User: The target is a methionine--tRNA ligase from Candidatus Roizmanbacteria, possibly just one domain: MDKNTIGFKDFEKLDLRIGEVKDATPVEGSRKLMMLTVDFGTYREPATILAGILEIYNKEDVVGKKFIFVANLEPKEMAGALSNGMMLAADVENEPFLLEVPQKLANGSQVC

The starting binder is a nanobody: EVQLVESGGGLVQAGGSLRLSCVASGIIISKNQMAWYRQPPGNERDWVATIIGEFLFYADSVKGRFTVSRDNAKNTLYLQMNSLEPEDTATYYCWDTNNRIWGQGTLVTVSS

Co-folded model of the target and the binder:
């Protein structure tokens, strides 16, 4: 592994939360990006988050389902749209695989 | 330059209603994630409501009593506040999530 060792204080900087995808639409002009509307319950306002999953997944694969998100990334512009977080997914041989979590988990629950 | 200007605040008795307005310039509000926040005296800003496209999201404390909406022709965001309670006393702010810009705020005071 090429990454340096970090302390627990570095890990604590991440705000990892359960989020429910309420809507998902392809980003116009992008082959890979899907725009997700993510509900974090009462923890915070919902967020628009861009994910590079369009080549493998469609709207029906994600809407109504829950995943783990990094909720405290600084906003990043991608393909003319703004992303306010990051969906966690497994990268297997350059393809994203979604990591769906149980429906019983409340939106906005902390992950650690 | 993006500018958000709130209005409609004032003194109202408990059980009453108010409608807040936020007039935007420098953006087209129908394309952005727009929200209302409020700051009770001596406290931090709290999320109230968000509108993204056709989706409306509300904090638990206001759900069923407040309605967020917008008029695209007037480039104006609204917050209809019904059944007001003393706990709703706060300065209310319009927030453009995409540009990360606050309005100046409008004070709402709810008396017994």

Where does it sit?

Reply: Numbering each chain sequentially, it centers on the target's E45 and P46. Binder residues Y37, T50 and W95 hydrogen-bond to E45, while W47, T50, I52 and F57 pack on P46. Q33 hydrogen-bonds to the target's P46 backbone and T48, and D60 rests on its T42. In CDR2, F55 lies against the target's D23, and F57 also covers its K22, T37 and D39. All structures and binding effects here are computed estimates that experiments would need to confirm.

User: Do the binder mutations F55->L and T97->N reduce predicted affinity?

Reply: No, it stays about the same. Originally F55 packs on the target's D23, and T97 in CDR3 grazes its E45. This candidate has no reliable pose, so its contacts are unknown. The starting sequence remains the working design.

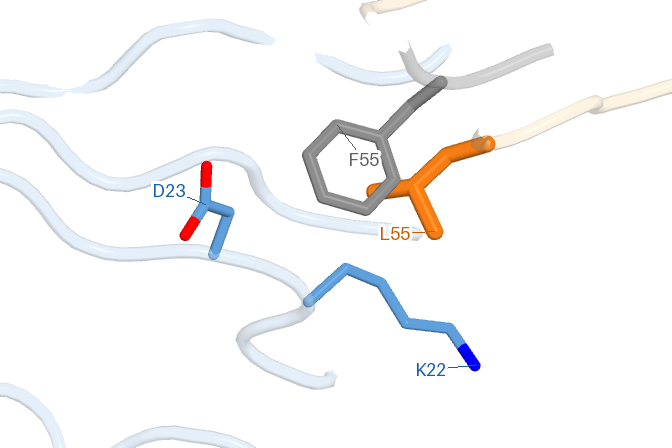
F55->L near the target's K22 and D23, with the old side chain gray, the new one orange and target residues blue. Each close-up shows one of several predicted models, with close polar atoms joined by dashes; the text follows the consensus of the predictions, so the two can differ.

User: Do F55->M, F57->Y and R100->Y improve predicted binding?

Reply: No, they make it worse and are dropped. They alter both CDR2 phenylalanines and a CDR3 arginine that brushes the target's P75 and N84. The new placement is uncertain, and no single mutation can be blamed.

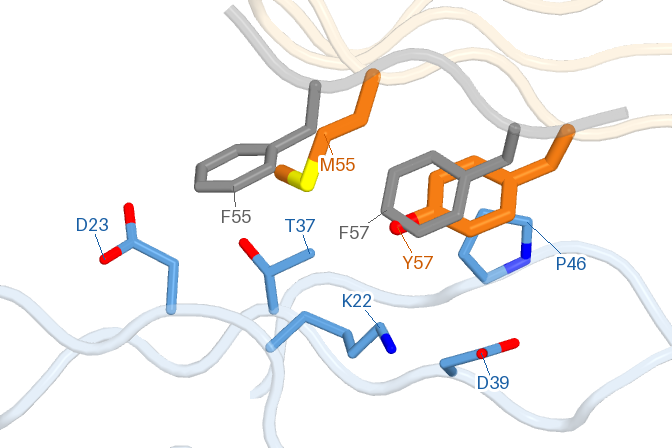
F57->Y and F55->M with the target's K22, D23, T37, D39 and P46.

User: Tell me whether the T97->R candidate gains or loses predicted affinity.

Reply: It gains, and becomes the working design. Threonine hardly reaches the target's E45, whereas arginine forms a salt bridge with it and packs on the target's N84. A long, positive side chain seems well suited to this acidic spot.

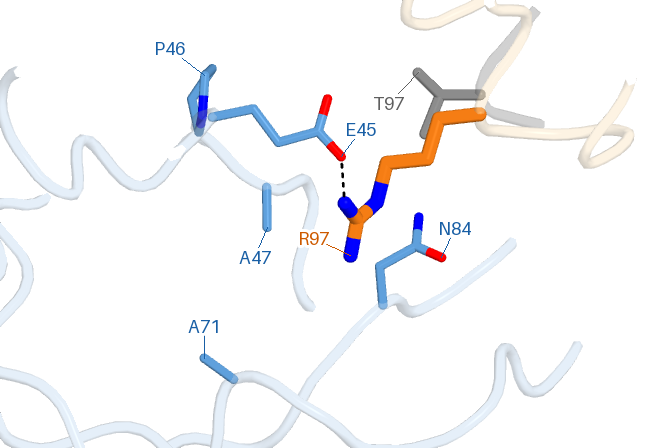
T97->R with the target's E45, P46 and N84.

User: Say whether I52->T with Y58->D hurts or helps modelled binding.

Reply: It hurts, so neither is kept. In CDR2, I52 packs on the target's P46 and Y58 skims its T42. A smaller, polar residue at 52 may cover proline poorly, but the mutations come together and yield no dependable pose.

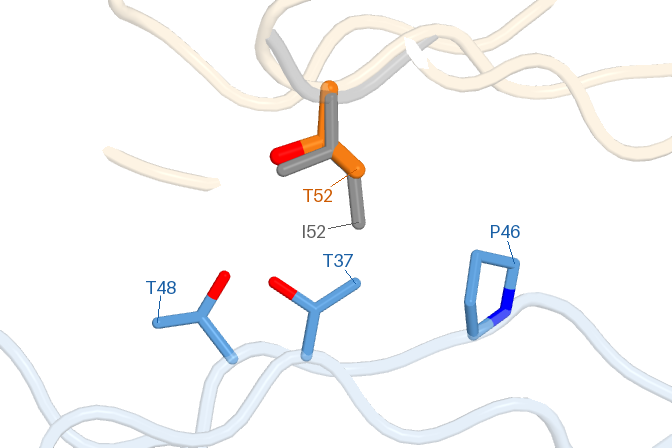
I52->T, laid onto the earlier design's pose, with the target's T37, P46 and T48.

User: Is the candidate with F55->E and R97->V predicted to bind more strongly?

Reply: No, far more weakly, and it is discarded. F55 now packs on the target's K22 and D23, and glutamate could repel the latter. Valine cannot reproduce R97's salt bridge to the target's E45. Either might matter, though the new pose is unresolved.

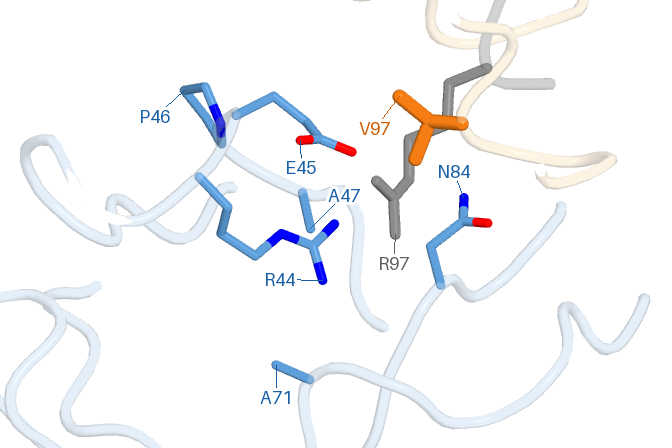
R97->V with the target's R44, E45, P46 and N84.

User: Does R97->Y reduce predicted affinity?

Reply: Yes, sharply, so R97 stays. Tyrosine is large and can hydrogen-bond, but has no positive charge for the target's E45. The candidate cannot be placed confidently, yet the result suggests that bulk does not substitute for arginine.

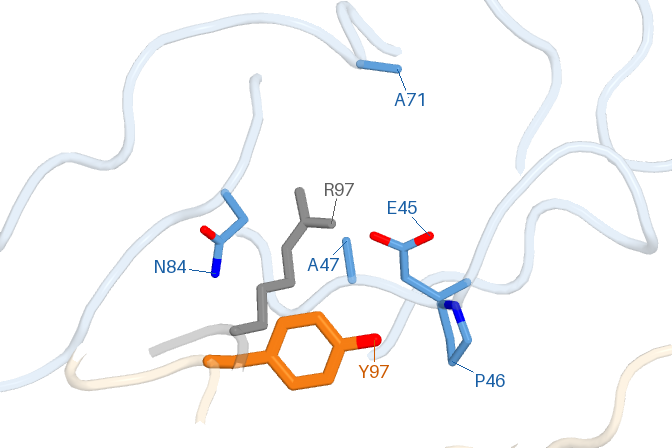
R97->Y with the target's E45, P46 and N84.

User: Does F55->K improve modelled binding?

Reply: No, it makes it worse, and F55 stays. The ring packs on the target's K22 and D23, while lysine only brushes its M35, without pairing with D23. Binder Y37 and W95 gain hydrogen bonds to E45, but T50, F57 and D60 lose packing on the target's P46, D39 and T42, respectively. The lost packing apparently counts for more.

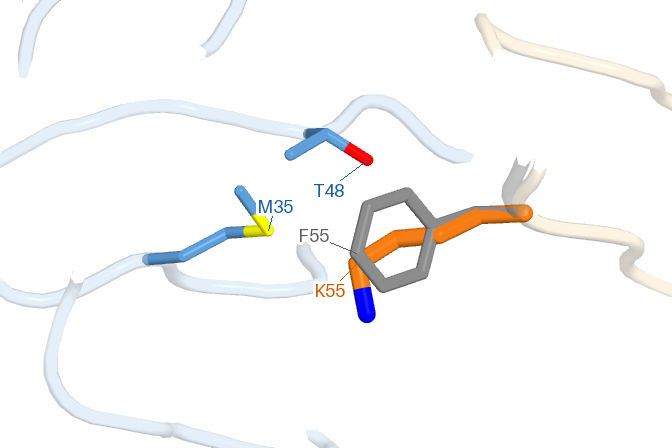
F55->K, with the old binder laid onto the new pose, near the target's M35 and T48.

User: Tell me whether R100->M gains or loses predicted affinity.

Reply: It gains, and joins the working design. R100 packs on the target's P75, and methionine covers both E74 and P75. Binder R97 also gains a hydrogen bond to the target's L73 backbone, and N98 to its N84. A flexible, nonpolar side chain may let CDR3 settle closer.

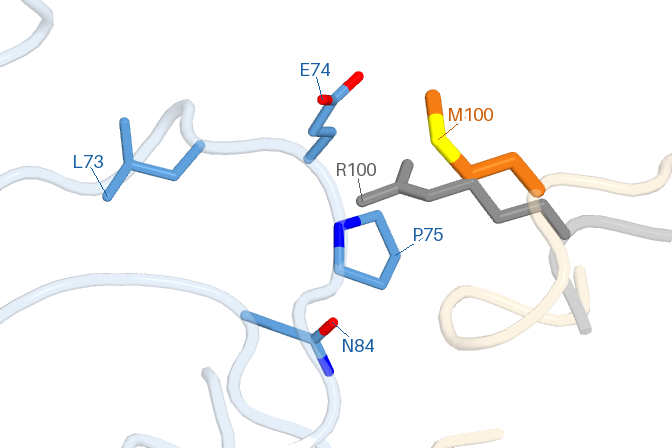
R100->M with the target's L73, E74, P75 and N84.

User: Say whether F55->Y with Y58->L hurts or helps predicted binding.

Reply: It hurts badly, and both are dropped. F55 here spans the target's K22, D23 and T37, whereas tyrosine engages only D23, adding a hydrogen bond. L58, like Y58, just grazes the target's T42, and binder D60 gains hydrogen bonds to T42 and Y43. Narrower packing may contribute, but the contacts don't explain so large a loss.

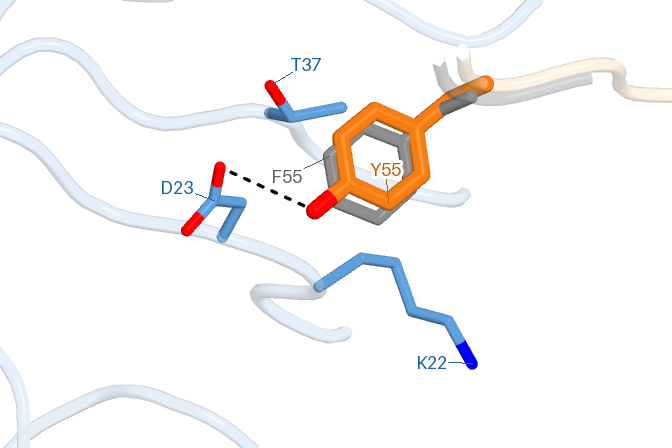
F55->Y with the target's K22, D23 and T37.

User: Is the candidate with F55->L alone a stronger binder in the predictions?

Reply: No, it's weaker, so F55 stays. Leucine only skims the target's K22, D23 and T37, where the ring packs. Binder I52 loses contact with the target's A47, D60 loses a backbone hydrogen bond with its T42, and Q33 shifts its bond from the backbone of the target's T48 to the side chain. In this setting, leucine seems to fill the space less well.

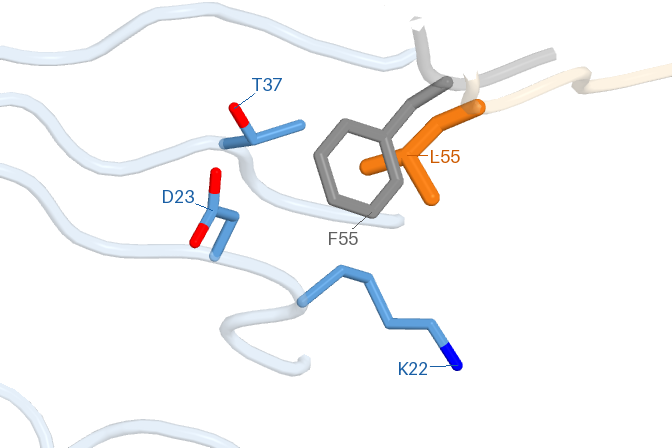
F55->L with the target's K22, D23 and T37.

User: Do F55->S and M100->R reduce predicted affinity?

Reply: Yes, greatly, and neither is kept. Serine makes no lasting contact with the patch F55 covers, and arginine retains the target's P75 but loses E74, undoing the earlier gain. Binder F57 also leaves the target's K22, and D60 loses contacts with its T42 and Y43. Both mutations plausibly contribute.

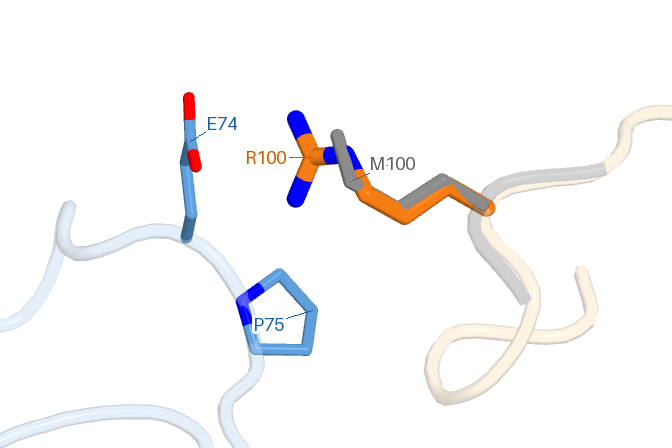
M100->R with the target's E74 and P75.

User: Does T50->V improve modelled binding?

Reply: No, it makes it much worse and is set aside. T50, in CDR2, packs on the target's P46. Valine has a similar shape with a methyl replacing the hydroxyl, but no trustworthy pose emerges, and the old packing doesn't explain the drop.

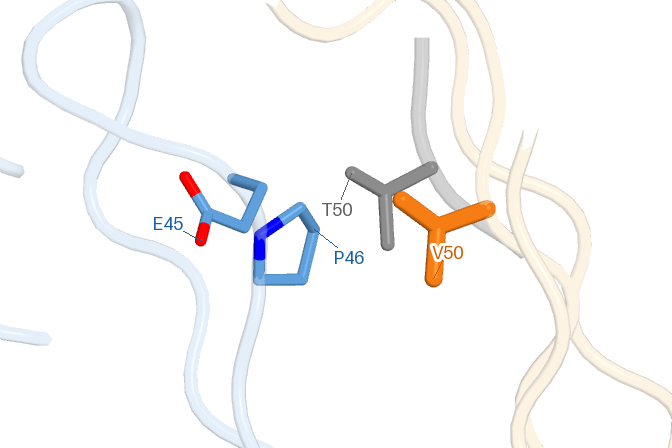
T50->V with the target's E45 and P46.

User: Tell me whether Y58->P with W95->I gains or loses predicted affinity.

Reply: It loses heavily, leaving the working design unchanged. Y58 only grazes the target's T42, and W95, in CDR3, now only grazes its E45. Proline could distort the backbone, or removing tryptophan could disturb the binder's own packing, but the uncertain pose settles neither.

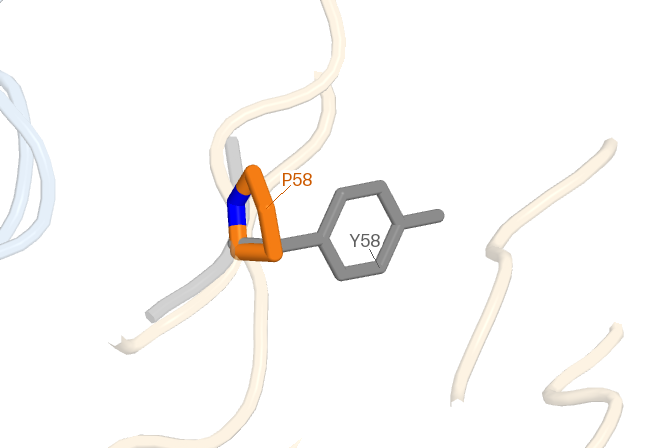
Y58->P, with no target residue close enough to be drawn.

User: Say whether R97->V with N98->Q hurts or helps predicted binding.

Reply: It hurts severely, so both are dropped. R97 holds the target's E45 by a salt bridge and hydrogen-bonds to its L73 and N84. N98 packs on the target's L82 and also bonds to N84. The new contacts are unknown, but valine cannot supply arginine's polar bonds, a likely cost whatever glutamine does.

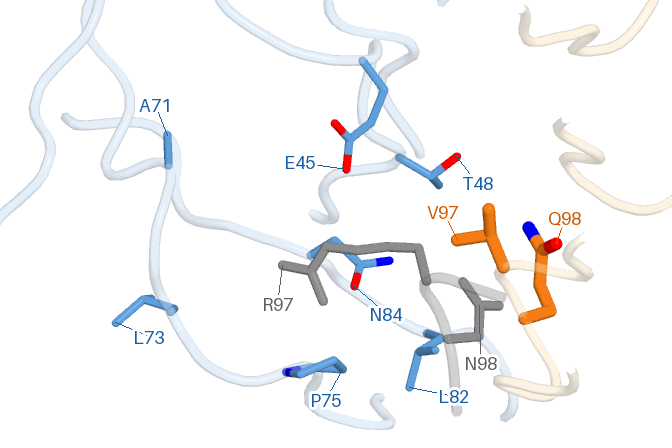
R97->V and N98->Q with the target's E45, L73, L82 and N84.

User: Is the candidate with T50->V and W95->K predicted to be a stronger binder?

Reply: Yes, stronger, and it becomes the working design. V50 packs on the target's P46 as threonine does, while K95 makes no stable contact where W95 grazes the target's E45. Binder R97 gains a hydrogen bond to the P46 backbone, and I52 gains packing on the target's T48. Q33 trades its bonds to the P46 and T48 backbones for the T48 side chain, and W47 leaves the target's T42.

Since T50->V alone fares badly, W95->K appears to make the difference in this pairing, perhaps by giving neighbors room to rearrange or adding positive charge near E45.

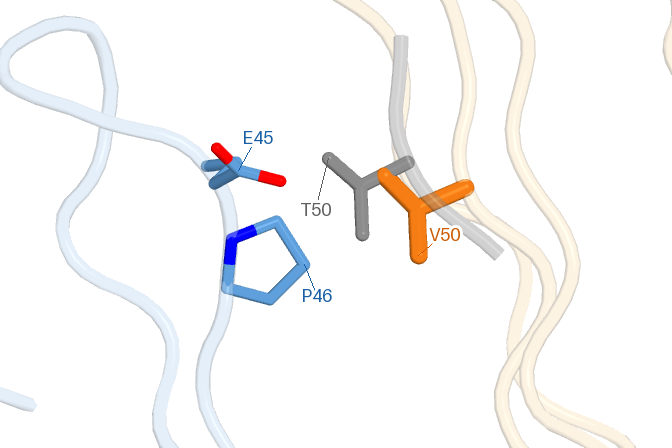
T50->V with the target's E45 and P46.

User: Do V50->A, I52->V and F57->I reduce predicted affinity?

Reply: Yes, steeply, and none is kept. All the original side chains pack on the target's P46, with I52 also reaching its T37 and T48, and F57 its K22, T37 and D39. Shrinking them together probably hollows out this nonpolar cluster, though no convincing pose confirms it.

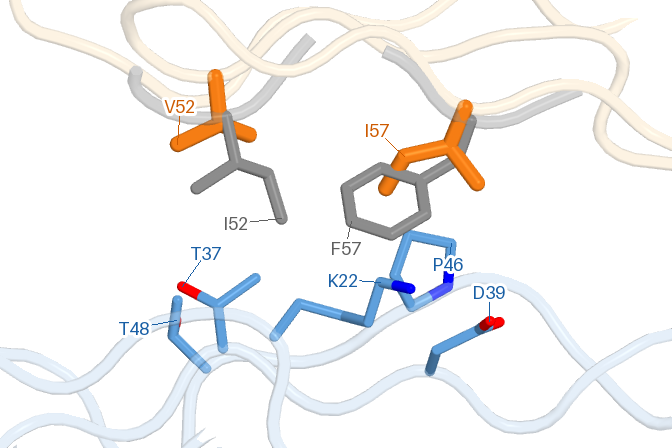
F57->I and I52->V, laid onto the earlier design's pose, with the target's K22, T37, D39, P46 and T48.

User: Do M34->L, E54->D and F55->L improve predicted binding?

Reply: Yes, and all are carried forward. Position 34 in CDR1 and position 54 in CDR2 have no persistent target contact before or after. F55 packs on the target's K22 and D23, and leucine packs on K22 and T37. Leucine alone was unfavorable earlier, so its fit may depend on the surrounding mutations, but none can be credited separately.

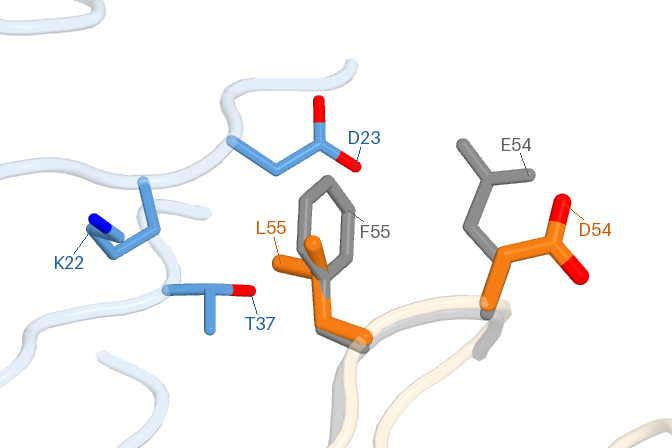
F55->L and E54->D near the target's K22, D23 and T37.

User: Which design is best overall?

Reply: That last candidate, with a confident modelled interface and far better predicted binding than the start. It carries M34->L, T50->V, E54->D, F55->L, W95->K, T97->R and R100->M: EVQLVESGGGLVQAGGSLRLSCVASGIIISKNQLAWYRQPPGNERDWVAVIIGDLLFYADSVKGRFTVSRDNAKNTLYLQMNSLEPEDTATYYCKDRNNMIWGQGTLVTVSS

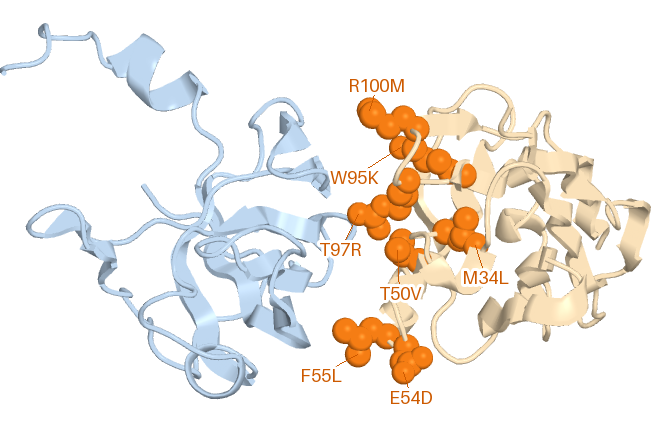
The final complex, with the target pale blue, the binder pale orange and side chains that differ from the start as orange spheres.

User: What does this target want from a binder?

Reply: The predictions favor nonpolar cover over the target's P46 from binder W47, V50, I52 and F57, with F57 extending to the target's K22, T37 and D39. Around it, Y37 hydrogen-bonds to the target's E45, Q33 to its T48, and D60 rests on its T42.

They favor arginine at binder position 97, which first pairs with the target's E45, although its main contact in the final pose is a hydrogen bond to the P46 backbone. Methionine does better than arginine at 100. Position 55 suits a hydrophobic side chain, phenylalanine or, in the final setting, leucine.

They argue against replacing R97, shrinking the cluster on P46, or putting a charged or small polar residue at 55, though much of that evidence comes from combined mutations. Context matters too: V50 is favored only alongside K95, and L55 only in the company of the later changes.